Q: How does a binder grip a surface made largely of loops, where greasy side chains lie among charges and exposed backbone? That is the problem posed by this site on co-chaperonin GroES from an uncultured virus, and the binder is a nanobody.

Target sequence: MSQIKFQPLRDWVVFNIPNIEKTDSGIIVPDQAKPSMTSNIVEVLAAGPDCKMVKEGDTVLVHPESPALVINVHSKEYACVNEFQVVGIVE

Starting nanobody: QVQLQESGGGLVQAGGSLRLSCAASGSIRGFLRVTWYRQAPGKQREWVATMYNNGFTDYASSVEGRFTLSRDNAKNTVYLQMNSLKPEDTAVYYCNLRSLGGSYWGQGTQVTVSS

Computed backbone of the complex, before any changes:
């Protein structure tokens, strides 16, 4: 069960930052694969009420040059864009 | 196409300071975060510090209070100020810049802290 306790407004679309894990105990850096092939395909964690097509649970391709906003909610970092910056829904 | 270049490494006595730079060769408008990692010989690469595009920073507990991230937007450069250096900080330091379009790595810069 997803517990993103954040309701975006308007047409904001929220997703996890595609990423490398970080811990104090050390970490494997998994980015040796070309991340550009999949790095802008993300799962939507929350969608604002004005989103016309994009909804929570969709897999979407986001325009790779989007000026995404990083937010911190309950000590977790997320990225968000407006629906306009979503190129399509991946089925 | 973005290229990253780390610089500022070197040999320093314990208790000393160094400032590392991670310079991007092009403008990156959509970066999400910049992260420093380090790797000591024979060890796995470990996370050191991250700067997010909203200005938040986060540090590994082993460097918190001693290392500080900053950014010069005009130069497309992120800095890691390393104070109170210890021999266990000896490593090759790498910066990683993450955008939606990709992940970019520099070549690394050697930091050696002598006792």
């Amino acid at each position: 069960m997803s517990q993103i306790k954040f309701q975006p407004l308007r047409d904001w679309v929220v997703f996890n930052i595609p990423n490398i894990e970080k811990t104090d105990s050390g970490i494997i850096v998994p980015d040796q694969a070309k991340p550009s092939m999949t790095s802008n395909i993300v799962e939507v964690l929350a969608a604002g009420p004005d989103c016309k097509m994009v909804k929570e649970g969709d897999t979407v391709l986001v325009h790779p040059e989007s000026p995404a906003l990083v937010i911190n909610v309950h000590s977790k970092e997320y990225a968000c864009v407006n629906e306009f910056q979503v190129v399509g829904i991946v089925e | 196409q973005v290229q990253l270049q780390e610089s500022g490494g070197g040999l320093v006595q314990a208790g000393g300071s160094l400032r590392l730079s991670c310079a991007a060769s092009g403008s990156i408008r959509g970066f999400l975060r910049v992260t420093w990692y380090r790797q000591a010989p024979g060890k796995q690469r470990e996370w050191v510090a991250t700067m997010y595009n909203n200005g938040f920073t986060d540090y590994a507990s082993s460097v918190e209070g001693r290392f500080t991230l900053s950014r010069d937007n005009a130069k497309n450069t992120v800095y890691l100020q390393m104070n109170s250096l210890k021999p266990e900080d000896t490593a090759v330091y790498y910066c990683n810049l993450r955008s939606l379009g990709g992940s970019y790595w520099g070549q690394g810069t050697q930091v050696t802290v002598s006792s």

A: It has to cover nonpolar patches without stranding polar groups that give up their water. All structures and binding effects here are a model's predictions, plausible at best, and none is measured. Numbering runs sequentially along each chain, without an antibody scheme.

Q: The first mutant is L32→W/R33→L, in CDR1. Binder L32 rests against target V70, and R33 hydrogen-bonds to target N19. What happens?

A: Predicted affinity falls, and the model finds no convincing placement for the nanobody. Tryptophan may be too bulky, or the lost hydrogen bond may matter. The starting sequence remains the working design.

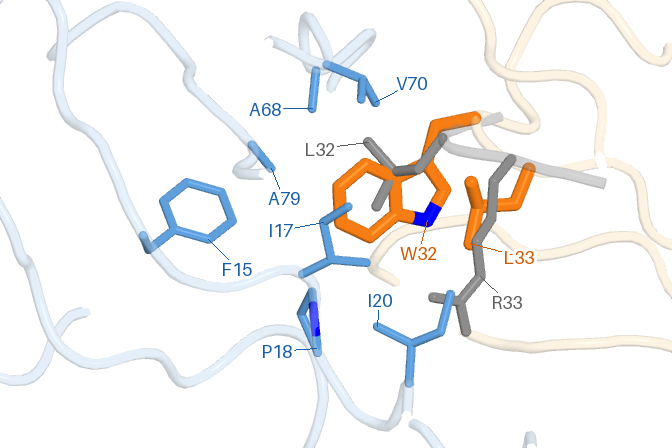
L32→W/R33→L near target I17, P18 and V70, with old side chains gray, new ones orange and target residues blue. Here and below, any dashes link polar atoms that lie close in one sampled model; a bond that most other predictions lack is treated as absent in the text.

Q: In CDR2, N53 and N54 both touch target V70 and hydrogen-bond to its backbone, and N53 also bonds to the backbone of target A68. What about N53→G/N54→D?

A: Binding is predicted to be weaker, with no reliable pose, so both are dropped. Aspartate lacks asparagine's hydrogen-bond donor and brings a negative charge near target E77, which could be costly, though glycine may contribute too.

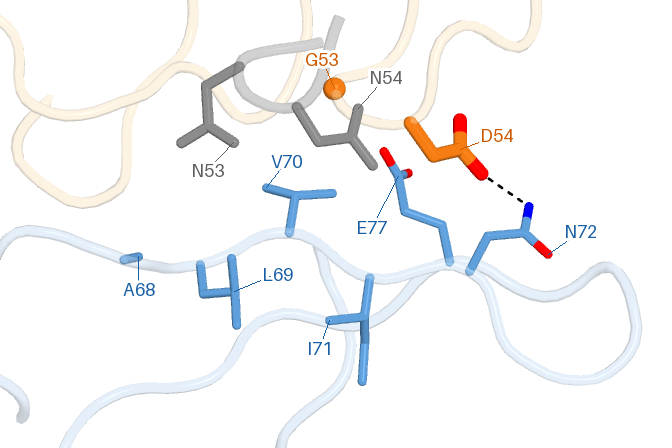
N53→G/N54→D beside target A68, V70 and E77.

Q: L100, in CDR3, lies against target F15, P64 and A68, and its backbone bonds to target S39. What does L100→I do?

A: Predicted affinity rises, and this becomes the working design. Isoleucine keeps the bond to target S39 and the contacts with P64 and A68, while trading F15 for N40 and V62. Its branch lies closer to the backbone, which probably suits the shape of this mostly nonpolar hollow.

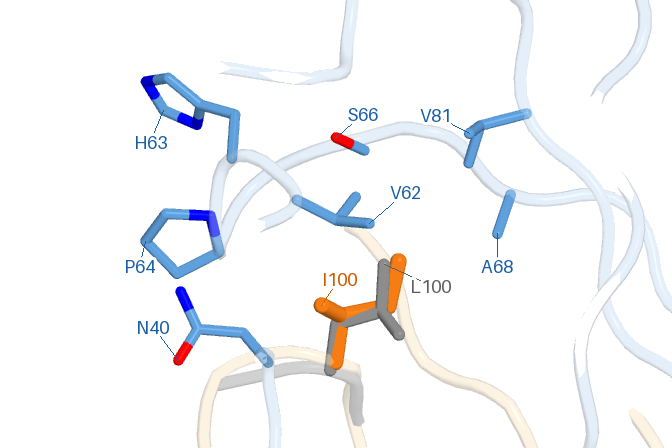
L100→I among target N40, V62, P64 and A68.

Q: Binder R33 now touches target I20 and bonds to the backbone of N19, while binder G102 only grazes target S39. How does R33→F/G102→R fare?

A: It gives stronger predicted binding, and both substitutions are kept. F33 lies against target I20, and R102 runs along target M37 and forms a salt bridge with E65. The nanobody also repositions: its L32 reaches target P18 and its Y37 bonds to the backbone of target E21, while its I100 lets go of target S39 and P64. A ring on a greasy residue and a new charge pair are both plausible gains, but their shares are unknown.

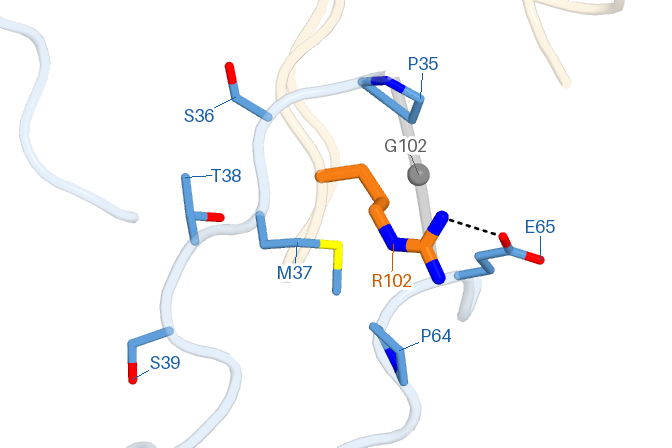
G102→R near target M37, T38 and E65.

Q: What about N53→G/F56→R? Binder N53 still bonds to the backbone of target A68 and V70, and F56 touches target N72.

A: Predicted affinity rises, and the working design takes both. G53 hardly reaches target V70, and binder L32 loses that residue, but R56 forms a salt bridge with target E77. The charge pair may outweigh the lost hydrogen bonds, though neither substitution is tested alone. Since glycine is tolerated here, suspicion for the earlier CDR2 loss leans toward N54→D.

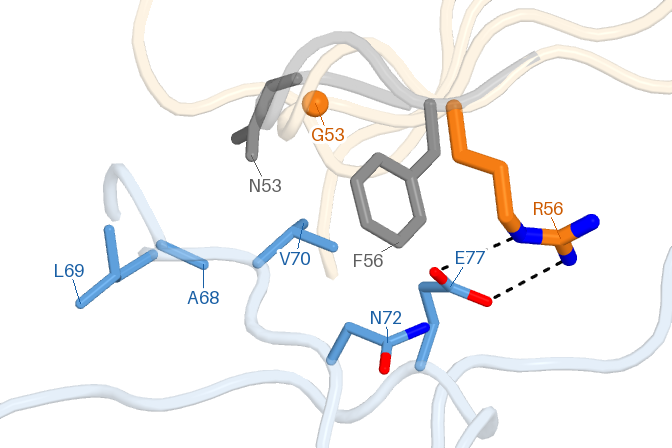
N53→G/F56→R near target V70, N72 and E77.

Q: Binder R56 pairs with target E77, and binder G101 makes backbone-to-backbone hydrogen bonds with target T38 and P64. What follows from R56→H/G101→E?

A: Predicted binding is much weaker, and neither stays. H56 scarcely reaches target E77. E101 keeps a bond to target T38 and touches P64, but loses the backbone pairing with both. Histidine is short and mostly neutral, and glutamate probably crowds a close backbone approach, so either could be responsible.

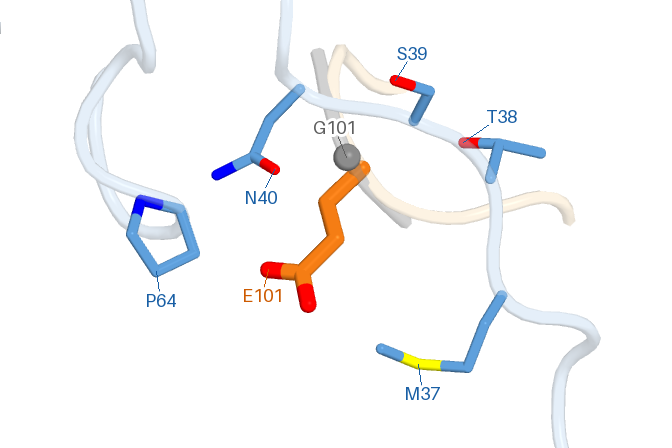
G101→E near target T38, S39 and P64.

Q: And G101→M alone, at that glycine between target T38 and P64?

A: Predicted affinity falls sharply, and no trustworthy pose emerges. This isolates the position. The likely explanation is that the backbone bonds leave no room for a side chain, or need a conformation that glycine adopts most easily. G101 stays.

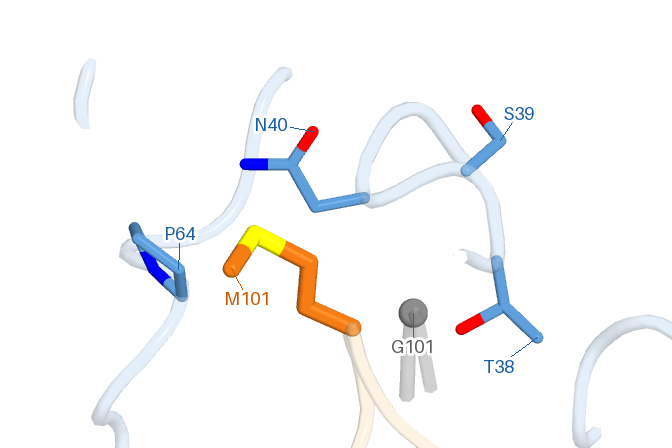
G101→M beside target T38, N40 and P64.

Q: G53→T/G101→K replaces the binder glycine that skims target V70 and the one bonded to target T38 and P64. What is the result?

A: Much weaker predicted binding, with the placement unresolved, so both glycines remain. Lysine presumably meets the same obstacle as methionine, which leaves the effect of threonine unknown.

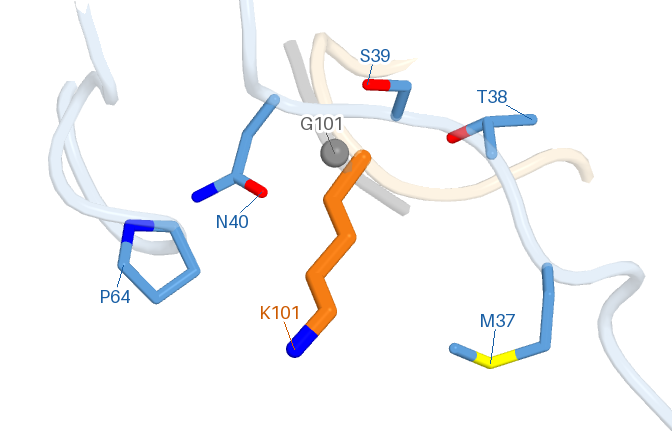
G101→K beside target M37, T38 and P64.

Q: I100→L/R102→G restores two starting residues. Binder I100 now touches target F15, N40, V62 and A68, while R102 contacts target M37, T38, P64 and E65. How does it compare?

A: Predicted affinity falls, so I100 and R102 stay. Leucine still occupies the hollow, gaining target P64 and S66 but losing V62. G102 only brushes target P35, and the salt bridge to E65 is gone. This fits the earlier preference for isoleucine and suggests, without isolating it, a role for arginine.

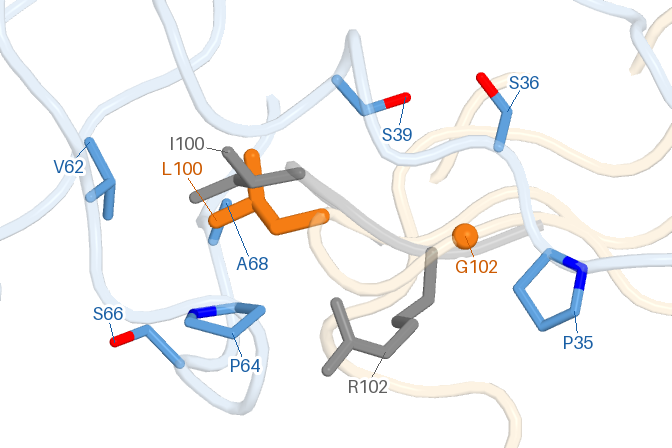
I100→L/R102→G near target P35, V62, P64 and A68.

Q: Binder R98 lies against target P18 and T38 and hydrogen-bonds to T38. What if R56→S/R98→Q changes both it and the arginine paired with target E77?

A: Predicted binding weakens greatly, and the arginines are retained. S56 still hydrogen-bonds to target E77, and Q98 to target T38, but Q98 touches M37 instead of P18, and binder G101 loses its bond to target P64. Shorter, neutral donors apparently cannot replace arginine's charge and reach at one or both positions.

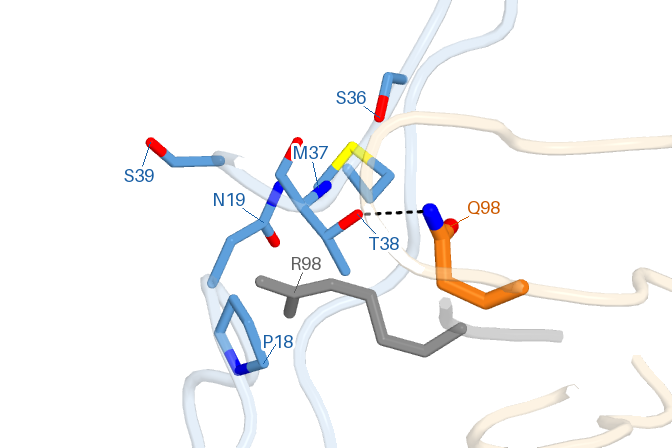
R98→Q near target P18, M37 and T38.

Q: Binder S103 pairs its backbone with that of target S36. What does S103→T change?

A: Predicted affinity is about the same, and serine is kept. Threonine preserves the pairing and adds contact with target S36, while binder S99 loses a bond to the backbone of target P64. An interaction made through the backbone can plausibly tolerate an extra methyl group.

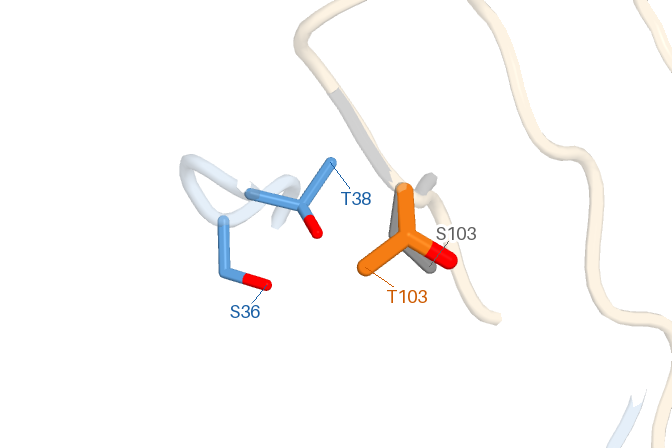
S103→T beside target S36 and T38.

Q: How about L32→F, where the binder's leucine touches target P18?

A: There is a large fall in predicted affinity, so leucine stays. The ring actually touches more of the target: I17, P18, A68, V70 and A79. However, binder S99 and G101 both lose their bonds to the backbone of target P64. Extra bulk in CDR1 may lever CDR3 out of position, so added hydrophobic contact can come at a cost elsewhere.

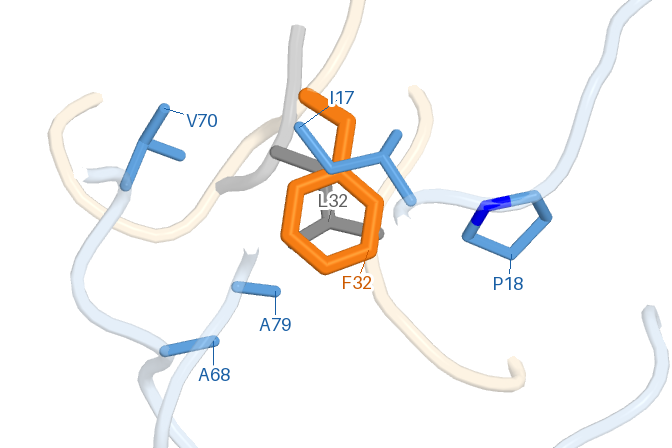
L32→F among target I17, P18, A68, V70 and A79.

Q: Binder D58 forms a salt bridge with target K22. What happens with D58→P?

A: Predicted binding is essentially unchanged, and the working design keeps aspartate. Proline makes no consistent contact with the target, so the bridge seems to contribute little, perhaps because water competes well for those charges.

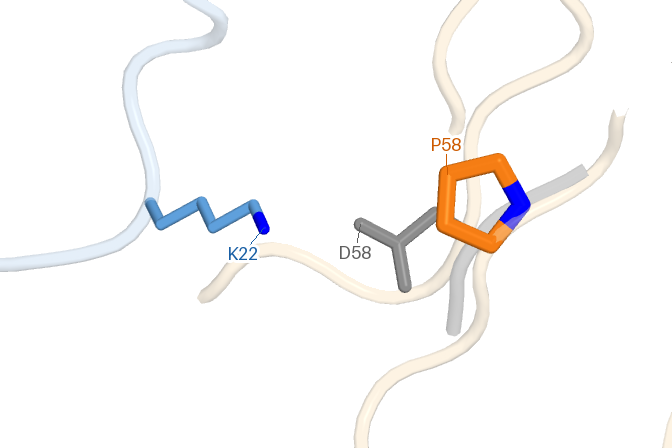
D58→P near target K22.

Q: T35→D/R98→K alters a binder threonine at the fringe of target I20 and the arginine against target P18 and T38. What is predicted?

A: Affinity is predicted to fall steeply, with no dependable pose, and both are discarded. Aspartate may put a charge against a greasy surface, while lysine keeps arginine's charge but lacks its flat, hydrogen-bonding head. Either could explain it.

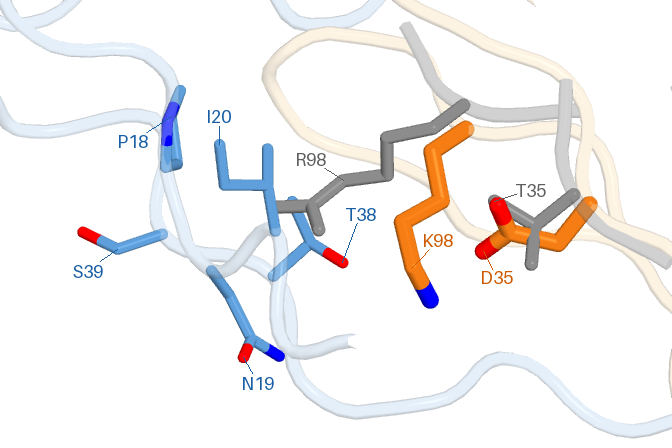
T35→D/R98→K near target P18, I20 and T38.

Q: What of R56→Y/S103→H, at the salt bridge with target E77 and the backbone pairing with target S36?

A: Predicted binding is far weaker, and neither is adopted. Y56 touches target E77 without a charge to pair with it. H103 keeps the backbone pairing and reaches target P30 and T38, while binder R98 loses its hydrogen bond to T38. The missing salt bridge and crowding by histidine are both candidates.

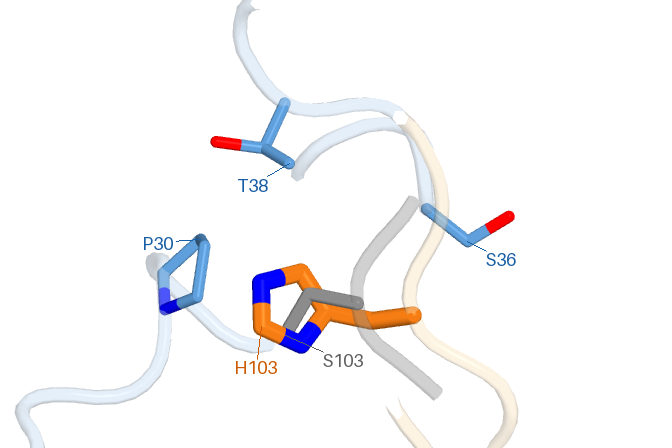
S103→H near target P30, S36 and T38.

Q: Binder F31 makes only glancing contact with target V70, and R98 holds target P18 and T38. How does F31→V/R98→L turn out?

A: Predicted affinity drops heavily and the model cannot settle on a pose, so the working design stands. Leucine's side chain cannot hydrogen-bond to target T38. Every replacement of R98 so far accompanies a large loss, though always with a second substitution, and here F31 might matter for the shape of CDR1.

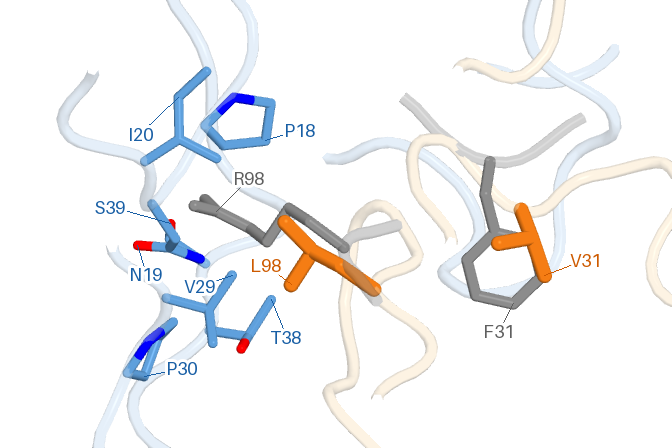
F31→V/R98→L near target P18, P30 and T38.

Q: And L32→V/T35→Y, at the binder's contact with target P18 and its slight one with target I20?

A: Binding is predicted to be much weaker, again without a credible placement, and both are left out. Valine may fall short of target P18, or tyrosine may be too large beside I20, but there are no reliable contacts to decide between them.

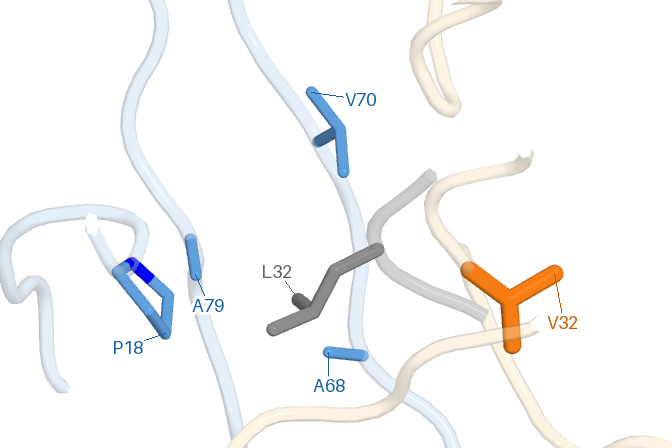
L32→V laid onto the earlier design's pose, near target P18, A68 and V70.

Q: Binder F33 covers target I17 and I20, and G101 bonds to target T38 and P64. What comes of F33→L/G101→S?

A: Predicted affinity falls a long way, so neither is carried forward. L33 keeps target I17 but loses I20. S101 touches target P64 and bonds to its backbone, but glycine's backbone bonds disappear. Even a small side chain seems disruptive there, although the lost ring may share the blame.

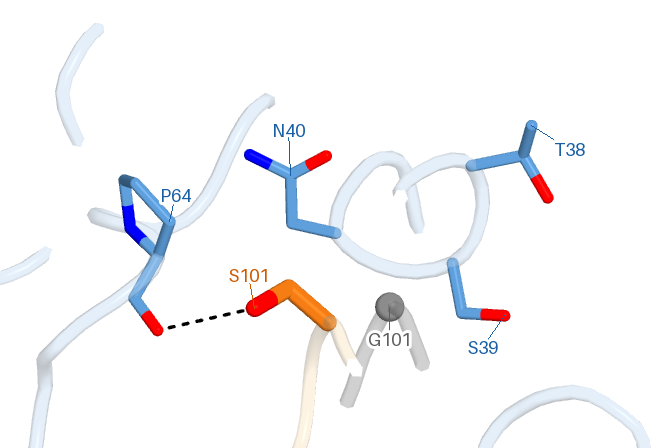
G101→S between target T38 and P64.

Q: Which design is best overall?

A: The working design with R33→F/N53→G/F56→R/L100→I/G102→R. Its predicted binding is far stronger than the starting nanobody's, though the modelled interface is only moderately certain.

Final sequence: QVQLQESGGGLVQAGGSLRLSCAASGSIRGFLFVTWYRQAPGKQREWVATMYGNGRTDYASSVEGRFTLSRDNAKNTVYLQMNSLKPEDTAVYYCNLRSIGRSYWGQGTQVTVSS

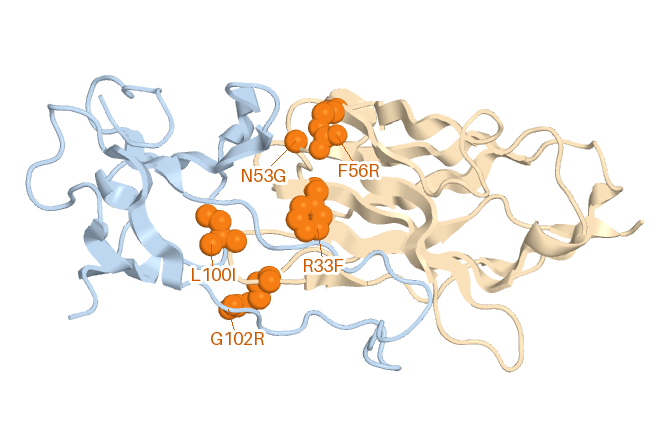
The whole final complex, with the target pale blue, the binder pale orange and side chains that differ from the start as orange spheres.

Q: What does this target want from a binder?

A: The predictions favor a CDR3 that lies closely along the target's backbone, with glycine at binder position 101 bonding to target T38 and P64. Next to it, they favor isoleucine at 100 for the hollow formed by target F15, N40, V62 and A68. In CDR1, they prefer leucine at 32 against target P18 and, less certainly, phenylalanine at 33 over target I17 and I20.

They also favor arginines at binder positions 56 and 102, facing target E77 and E65, and at 98, against target P18 and T38, although that evidence comes entirely from paired substitutions. Binder position 58 tolerates proline and 103 tolerates threonine. The things to avoid are a side chain at 101, an aromatic ring at 32 and, more tentatively, acidic residues at 35 or 54.